# Nanobody substitutions against ATG10

Target, ubiquitin-like-conjugating enzyme ATG10 from Agaricales: MLSRSDFVLACRAFARRHPHWSWADGHRTGYGYLTRTSTHVFKIPQYPSTMLELEGEDEVGLETDDPASAHPAPAPLTVQEFIVYSASFSVPAFYFTIHDTNGTPLSLNEILQTSLFKMELPGGSEATSFALSFPSLSFPVLSQGEHPTLGTPCWYFHPCETDAAVGEFLAEVEQSDWNEETRHLRWMELWLMIVGAVVNL

Starting nanobody, numbered sequentially along its chain: QVQLVESGGGLVQAGGSLRLSCAASGSLYGAIAMGWYRQAPGKQRELVAAILSDDSPFYADSVKGRFTISRDNAKNTVYLQMNSLKPGDTAVYYCNLLRVRNFRVVRYWGQGTQVTVSS

Co-folded model of the target and the binder:
């Protein structure tokens, strides 16, 4: 488990070591978070990129392809990523928003088809408008909610189980020359690697 | 689902060198670390070296400066270069892979390879 003050120390150290992440101060001391903008794509192209070449045979096209909107590369999706403290679980939590090139937020089913996800969905997984659930878990793995500091709509991964996963591995790799700041930094880095097993960071 | 195939163990004189290899096959989805553990007779299994998915290495104090862990991502293979070997390094060396599944760590172990350092 990680205290809020330890989270702040860990995140400030993390941002110095990982410059694509920025620390943003919250409204109150200790309520800041890490943030980053990233770009992802749909795993299935939104525009045909080499269809002409493939079709020496052409075919019945779909109805109204606008040539000005057809691109050879996948259209980028803008992701805002946040690492915020979860007081309920005493661990960080990963929050994000994702929008297409028109600024339209993606639905859950669309999110699952993006390069943001590395996770294979188990058989029997269920997706509603608000949550993704696995049959082996008693809680949704991914849910719609609000950013804990900004209050804006976000998606988040449920932070339960991450404390145990990090703690087990950290105890094995702990070095005798670590001070407390280094231990908190490594805790945070391991936590993000565990998140990175399901999210393409 | 995951298989770890170890090689490179054997008998060596003190001061000598060995290179252990561990090739991983199967689904490596969610893998965050690979590494080496060892167990000498009558002792608990201990971490020797680990390499994380960001290529950060970790070493037990007893092997720092003598052992080097490295990874070849194209072959999904982890290596342990062991130099300046001592009789106290005699143990069975196990390859280990950590995967994350549902935010829980799942471990996979190789069969173990014997390293014997004679004086």
């Amino acid at each position: 488990m990680l205290s809020r003050s330890d989270f702040v120390l860990a995140c400030r150290a993390f941002a110095r070591r990982h410059p694509h992440w920025s620390w943003a101060d919250g409204h109150r001391t200790g309520y800041g978070y890490l943030t980053r903008t990233s770009t992802h794509v749909f795993k299935i192209p939104q525009y045909p990129s080499t269809m002409l070449e493939l079709e020496g045979e052409d075919e019945v096209g779909l109805e109204t392809d606008d040539p000005a909107s057809a691109h050879p590369a996948p259209a980028p999706l803008t992701v805002q990523e946040f690492i915020v403290y979860s007081a309920s679980f005493s661990v960080p939590a990963f929050y994000f928003t994702i929008h297409d090139t028109n600024g339209t937020p993606l639905s859950l089913n669309e999110i699952l088809q993006t390069s943001l996800f590395k996770m294979e969905l188990p058989g029997g997984s269920e997706a509603t408008s608000f949550a993704l659930s696995f049959p082996s878990l008693s809680f949704p793995v991914l849910s719609q909610g609000e950013h804990p500091t900004l209050g804006t709509p976000c998606w988040y991964f449920h932070p339960c189980e991450t404390d145990a996963a990090v703690g087990e591995f950290l105890a094995e790799v702990e070095q005798s020359d670590w001070n407390e700041e280094t231990r908190h930094l490594r805790w945070m880095e391991l936590w993000l690697m565990i998140v990175g097993a399901v999210v393409n960071l | 689902q995951v298989q770890l195939v170890e090689s490179g163990g054997g008998l060596v004189q003190a001061g000598g060198s060995l290179r252990l290899s561990c090739a991983a096959s199967g689904s490596l989805y969610g893998a965050i670390a690979m590494g080496w553990y060892r167990q000498a007779p009558g002792k608990q299994r201990e971490l020797v070296a680990a390499i994380l998915s960001d290529d950060s290495p970790f070493y037990a104090d007893s092997v720092k400066g003598r052992f080097t862990i490295s990874r070849d991502n194209a072959k999904n293979t982890v290596y342990l270069q062991m130099n300046s070997l001592k009789p106290g390094d005699t143990a069975v060396y196990y390859c280990n892979l950590l995967r994350v599944r549902n935010f829980r760590v799942v471990r996979y172990w190789g069969q173990g390879t014997q390293v014997t350092v004679s004086s």

All structures and all gains or losses in binding are computed predictions, untested by measurement.

## The CDR3 arginines and their partners

Problem: How does Ser53Arg/Arg107Lys compare with the starting nanobody, the first template?

Solution: The model finds it less likely to bind, so the template stands. Lys107 keeps the salt bridge to target Glu172. In CDR2, however, a serine that grazes target Met193 becomes a positive charge near target Lys118, where repulsion may contribute.

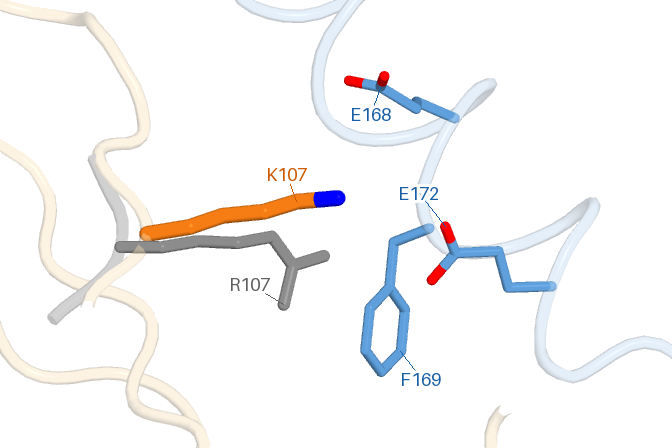
Arg107Lys near target Glu168, Phe169 and Glu172, with the old side chain gray, the new one orange and target residues blue. Only one of the repeated predictions is pictured each time, with dashes for its possible hydrogen bonds; a bond that most other predictions lack is treated as absent in the text.

Problem: What does Arg104Leu do in CDR3?

Solution: Binding becomes more likely, by the model, and this design becomes the template. Arginine's salt bridge to target Glu161 gives way to leucine resting against target Leu137 and Glu161. Nonpolar packing seems worth more here than the charge pair.

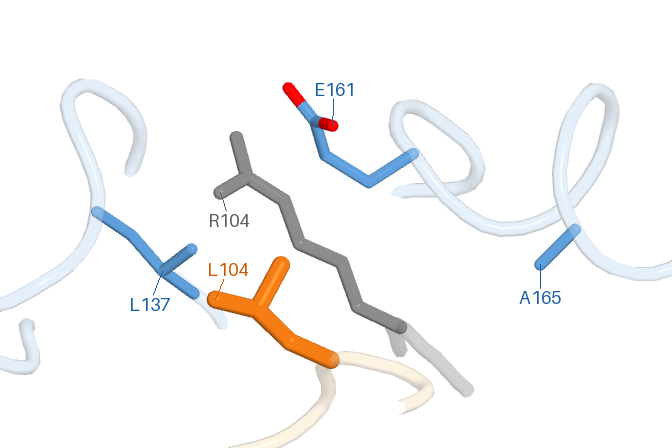
Arg104Leu near target Leu137, Glu161 and Ala165.

## CDR1 and CDR2

Problem: What follows from Ile32Val/Tyr59Pro?

Solution: The design is more likely to bind, by the model, and both substitutions enter the template. The smaller Val32 keeps target Met193 and trades Ile194 for Phe169. Pro59 retains the backbone hydrogen bond to target Gln175, which needs no tyrosine ring. Neither substitution can be credited separately.

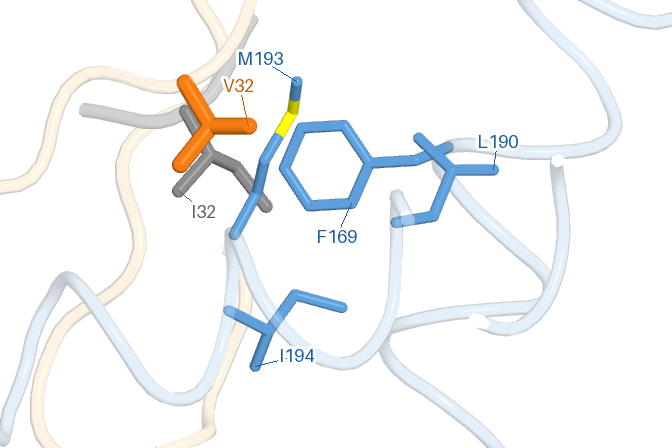
Ile32Val near target Phe169, Leu190, Met193 and Ile194.

Problem: How does Gly30Met/Pro59His fare?

Solution: By the model, it is far less likely to bind and is dropped. Gly30 only brushes target Ala197, whereas methionine lies against Lys118, Met119 and Ala197. His59 keeps the backbone bond to target Gln175. But the nanobody repositions and Val32 leaves target Phe169, so the added bulk may disturb the fit.

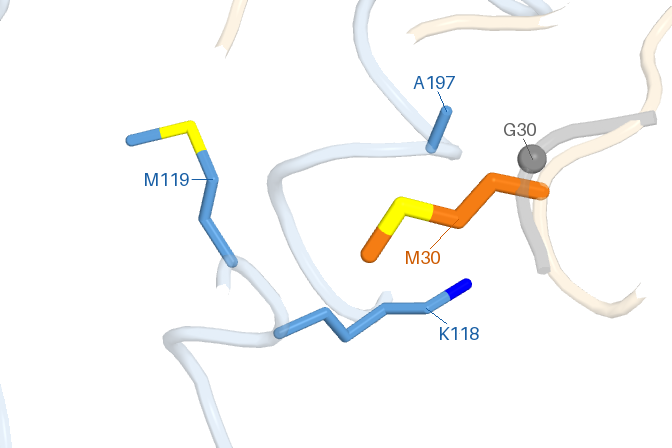
Gly30Met near target Lys118, Met119 and Ala197.

Problem: What happens with Tyr29Phe/Leu52Ala?

Solution: Modelled binding is less likely, leaving the template unchanged. Tyr29 hydrogen-bonds to the backbone of target Lys118 and Ala197, while phenylalanine, lacking the hydroxyl, finds no lasting contact. Shortening Leu52 gives up target Val173 and Leu190, keeping only Met193. Either loss could matter.

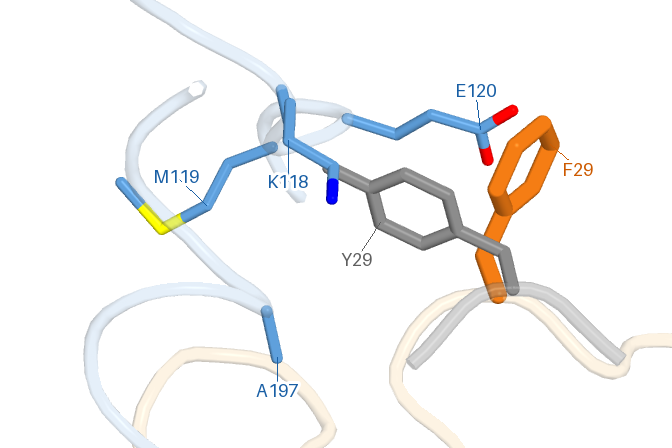
Tyr29Phe near target Lys118, Met119, Glu120 and Ala197.

## CDR3 and the target's glutamates

Problem: What is the effect of Val105Ile/Arg107Lys?

Solution: The pair is less likely to bind, by the model, and is not kept. Ile105 retains target Ala165 and Glu168 but loses Phe169. In the template, Arg107 forms salt bridges with target Glu168 and Glu172, which lysine scarcely reaches. Arginine's broad guanidinium group may span these acids better.

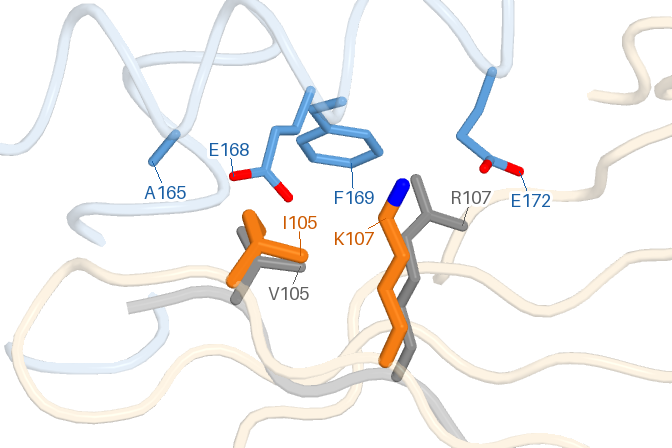
Val105Ile/Arg107Lys near target Ala165, Glu168, Phe169 and Glu172.

Problem: How does Arg99His compare with the template?

Solution: The model rates it less likely to bind, so Arg99 stays. Histidine, shorter and mostly neutral, loses the salt bridge to target Glu120 and makes no stable replacement contact. Binder Tyr29 also leaves Glu120. A long, positive side chain appears useful here.

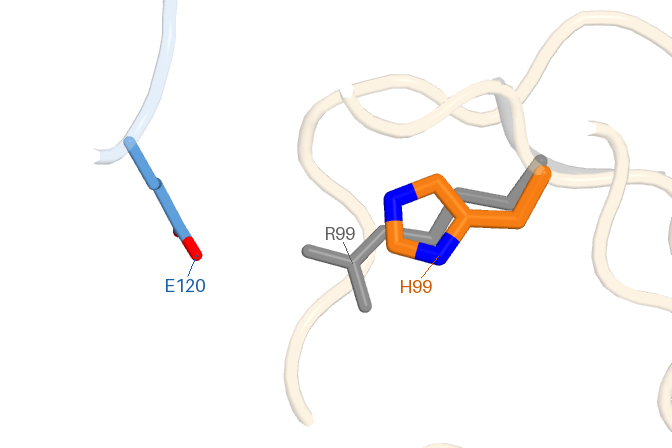
Arg99His near target Glu120.

## The loops around target Met119 and Met193

Problem: What does Tyr29Arg/Asp54Arg bring?

Solution: This design is far less likely to bind, by the model, and is discarded. Arg29 gains a salt bridge to target Glu120 but gives up tyrosine's hydrogen bonds to the target backbone. Arg54 abandons target Met193 and only skims His18. The new charge pair apparently cannot offset the losses.

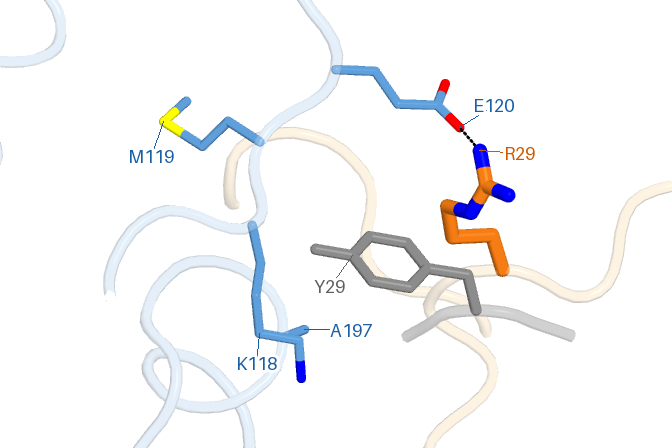
Tyr29Arg near target Lys118, Met119, Glu120 and Ala197.

Problem: What comes of Leu52Val/Asn102Phe?

Solution: Binding is predicted to be less likely, and the template holds. Val52 keeps target Met193 and gains Phe169 but loses Val173 and Leu190. Phe102 adds target Pro122 to its contacts with Met119 and Phe134, yet forfeits asparagine's hydrogen bond to the Glu120 backbone. The cost could lie at either position.

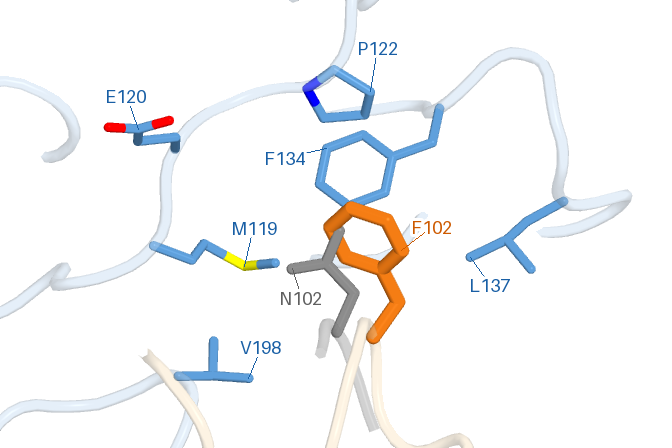
Asn102Phe near target Met119, Glu120, Pro122 and Phe134.

Problem: What does Leu52Phe do alone?

Solution: It makes the nanobody far less likely to bind, by the model, so leucine remains. The ring adds target Phe169 to Val173, Leu190 and Met193. Meanwhile binder Val32 loses Phe169, and binder Ala50 and Leu98 lose target Glu172. A large, rigid ring probably displaces its neighbors.

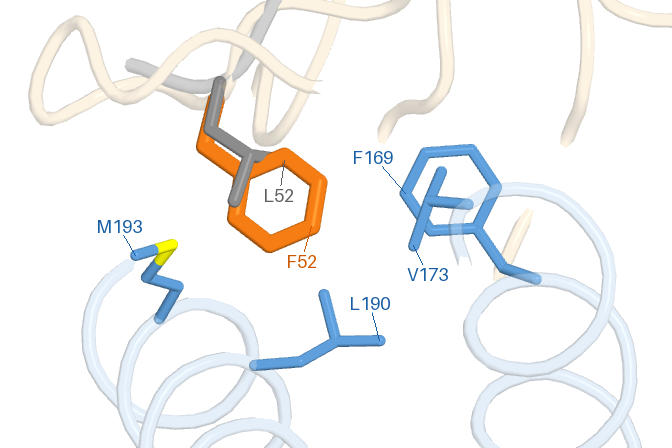
Leu52Phe near target Phe169, Val173, Leu190 and Met193.

Problem: How does the nanobody respond to Gly30Asp/Asp54Ala?

Solution: The model judges it far less likely to bind, and neither substitution is kept. Asp30 loses glycine's slight contact with target Ala197, while Ala54 has little of aspartate's contact with target Met193. The nanobody again settles differently. Both replacements of Gly30 accompany such movement, hinting that the loop needs glycine, though neither is tested alone.

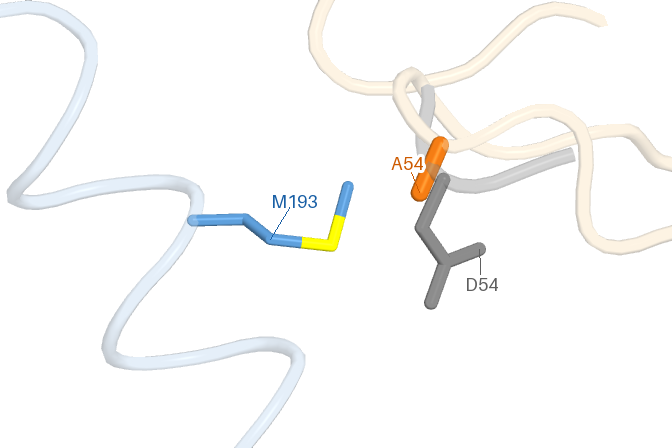
Asp54Ala near target Met193.

## CDR3 and neighboring loop positions

Problem: What changes with Arg101Pro?

Solution: The design is less likely to bind, by the model, and Arg101 stays. Its salt bridge to target Glu120 is replaced by proline's faint contact with Met119 and Val198, and binder Val100 loses target Ala197. Lost charge and a constrained backbone are both plausible causes.

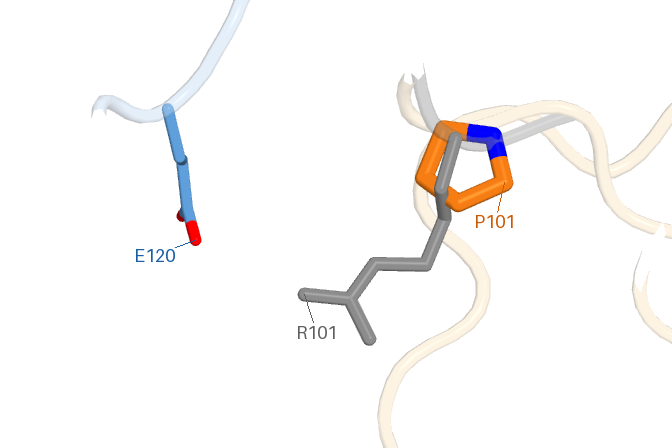
Arg101Pro near target Glu120.

Problem: Where does Val32Ser/Val105Tyr lead?

Solution: The model makes it more likely to bind, and it becomes the template. Ser32 withdraws from target Met193 and only grazes Phe169, while binder Ala31 takes up both. Tyr105 keeps target Glu168 and exchanges Ala165 and Phe169 for Ala164. The small serine may let CDR1 reseat, and the ring may cover the helix well, but their contributions cannot be separated.

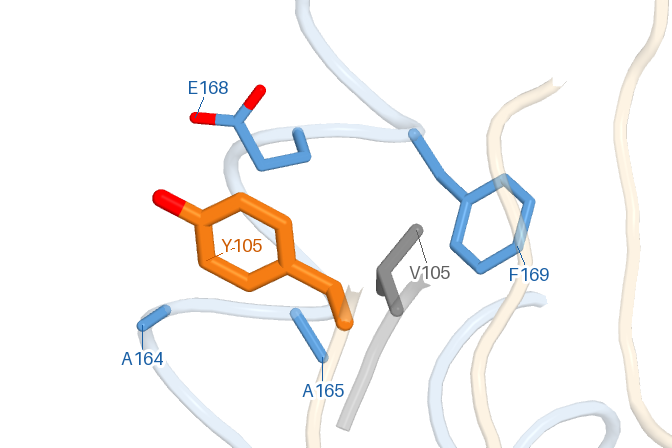
Val105Tyr near target Ala164, Ala165, Glu168 and Phe169.

Problem: What results from Ser32Lys/Arg107Ser?

Solution: It is far less likely to bind, by the model, and is set aside. No reliable arrangement of the complex emerges, so new contacts cannot be read. Serine cannot reproduce Arg107's salt bridges to target Glu168 and Glu172, and lysine may be ill-suited beside the nonpolar target Phe169.

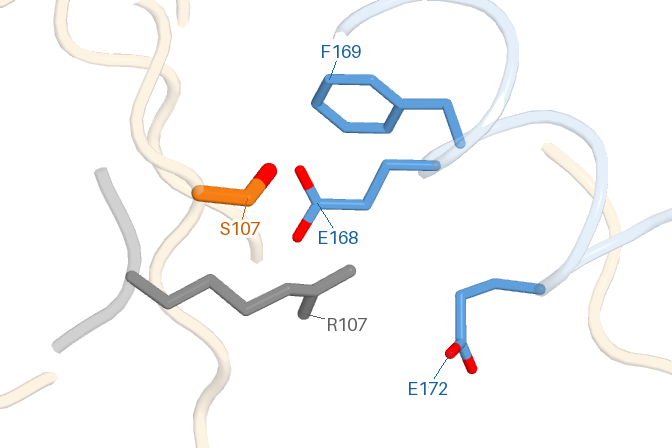
Arg107Ser with target Glu168, Phe169 and Glu172.

Problem: How does Ser53Tyr/Leu98Phe perform?

Solution: Predicted binding is far less likely, so the template stays. Position 53 swaps a marginal contact with target Met193 for one with Gly196. Position 98 leaves target Glu168 and Phe169 for Ala165, and binder Ala31 loses Phe169 and Met193. One or both rings may crowd the interface.

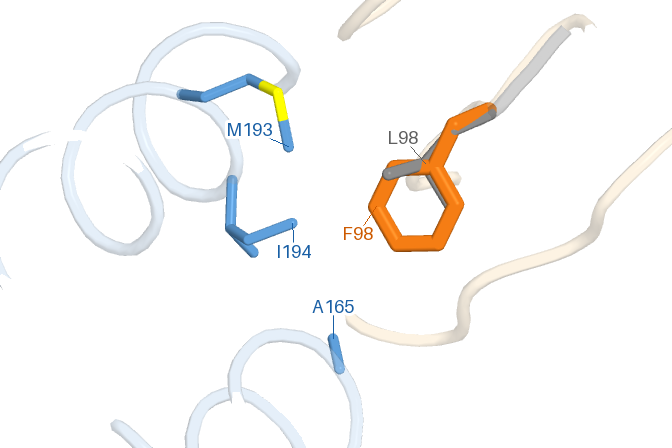
Leu98Phe near target Ala165, Met193 and Ile194, with the old binder overlaid on the new pose.

Problem: What does Leu98Phe do by itself?

Solution: It too is far less likely to bind, by the model, and Leu98 is retained. Phe98 meets target Ala165 and Phe169 but loses Glu168. Again binder Ala31 loses Phe169 and Met193, and binder Ala50 loses target Glu172. This substitution alone suffices for a large predicted loss, probably through its bulk.

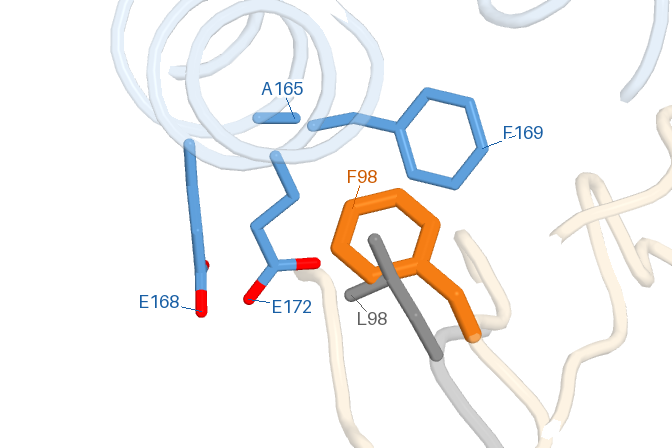
Leu98Phe near target Ala165, Glu168, Phe169 and Glu172.

## The whole interface

The best design carries Ile32Ser/Tyr59Pro/Arg104Leu/Val105Tyr. By the model, it is far more likely to bind than the start, and its interface is confidently predicted.

Final sequence: QVQLVESGGGLVQAGGSLRLSCAASGSLYGASAMGWYRQAPGKQRELVAAILSDDSPFPADSVKGRFTISRDNAKNTVYLQMNSLKPGDTAVYYCNLLRVRNFLYVRYWGQGTQVTVSS

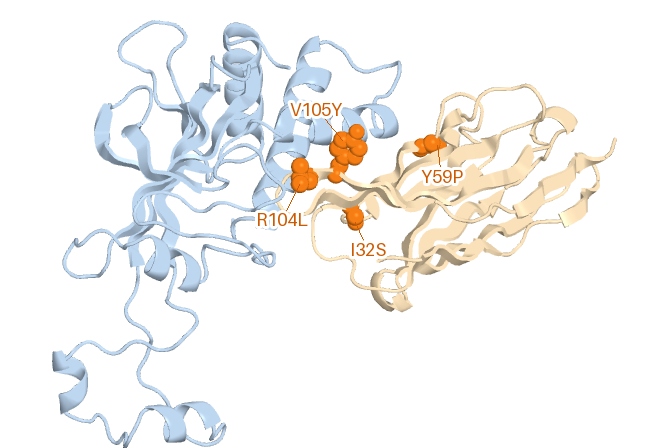
The final complex, with the target pale blue, the binder pale orange and side chains that differ from the start as orange spheres.

The predictions favor closely fitted nonpolar side chains over the target's helices. Binder Ala31, Leu52, Leu98 and Val100 surround target Phe169, while binder Phe103 lies among target Val141, Phe157, Ile194 and Val198. Leucine is preferred at binder position 104, beside target Leu137. A small residue at 32 and tyrosine at 105 are favored as a pair.

Among polar contacts, they favor binder Arg107 facing target Glu168 and Glu172, and arginines at 99 and 101 near target Glu120. Binder Tyr29, Gly30, Asp54 and Asn102 seem worth keeping, though they change only in paired substitutions. The framework's Tyr37, Asp61 and Lys64, never varied, hydrogen-bond to target Glu172, Ser176 and Gln175 respectively.

The predictions most clearly disfavor phenylalanine at binder position 52 or 98. With less certainty, they also disfavor shortening Leu52, replacing Arg107, or placing a positive charge at binder position 32 or 53.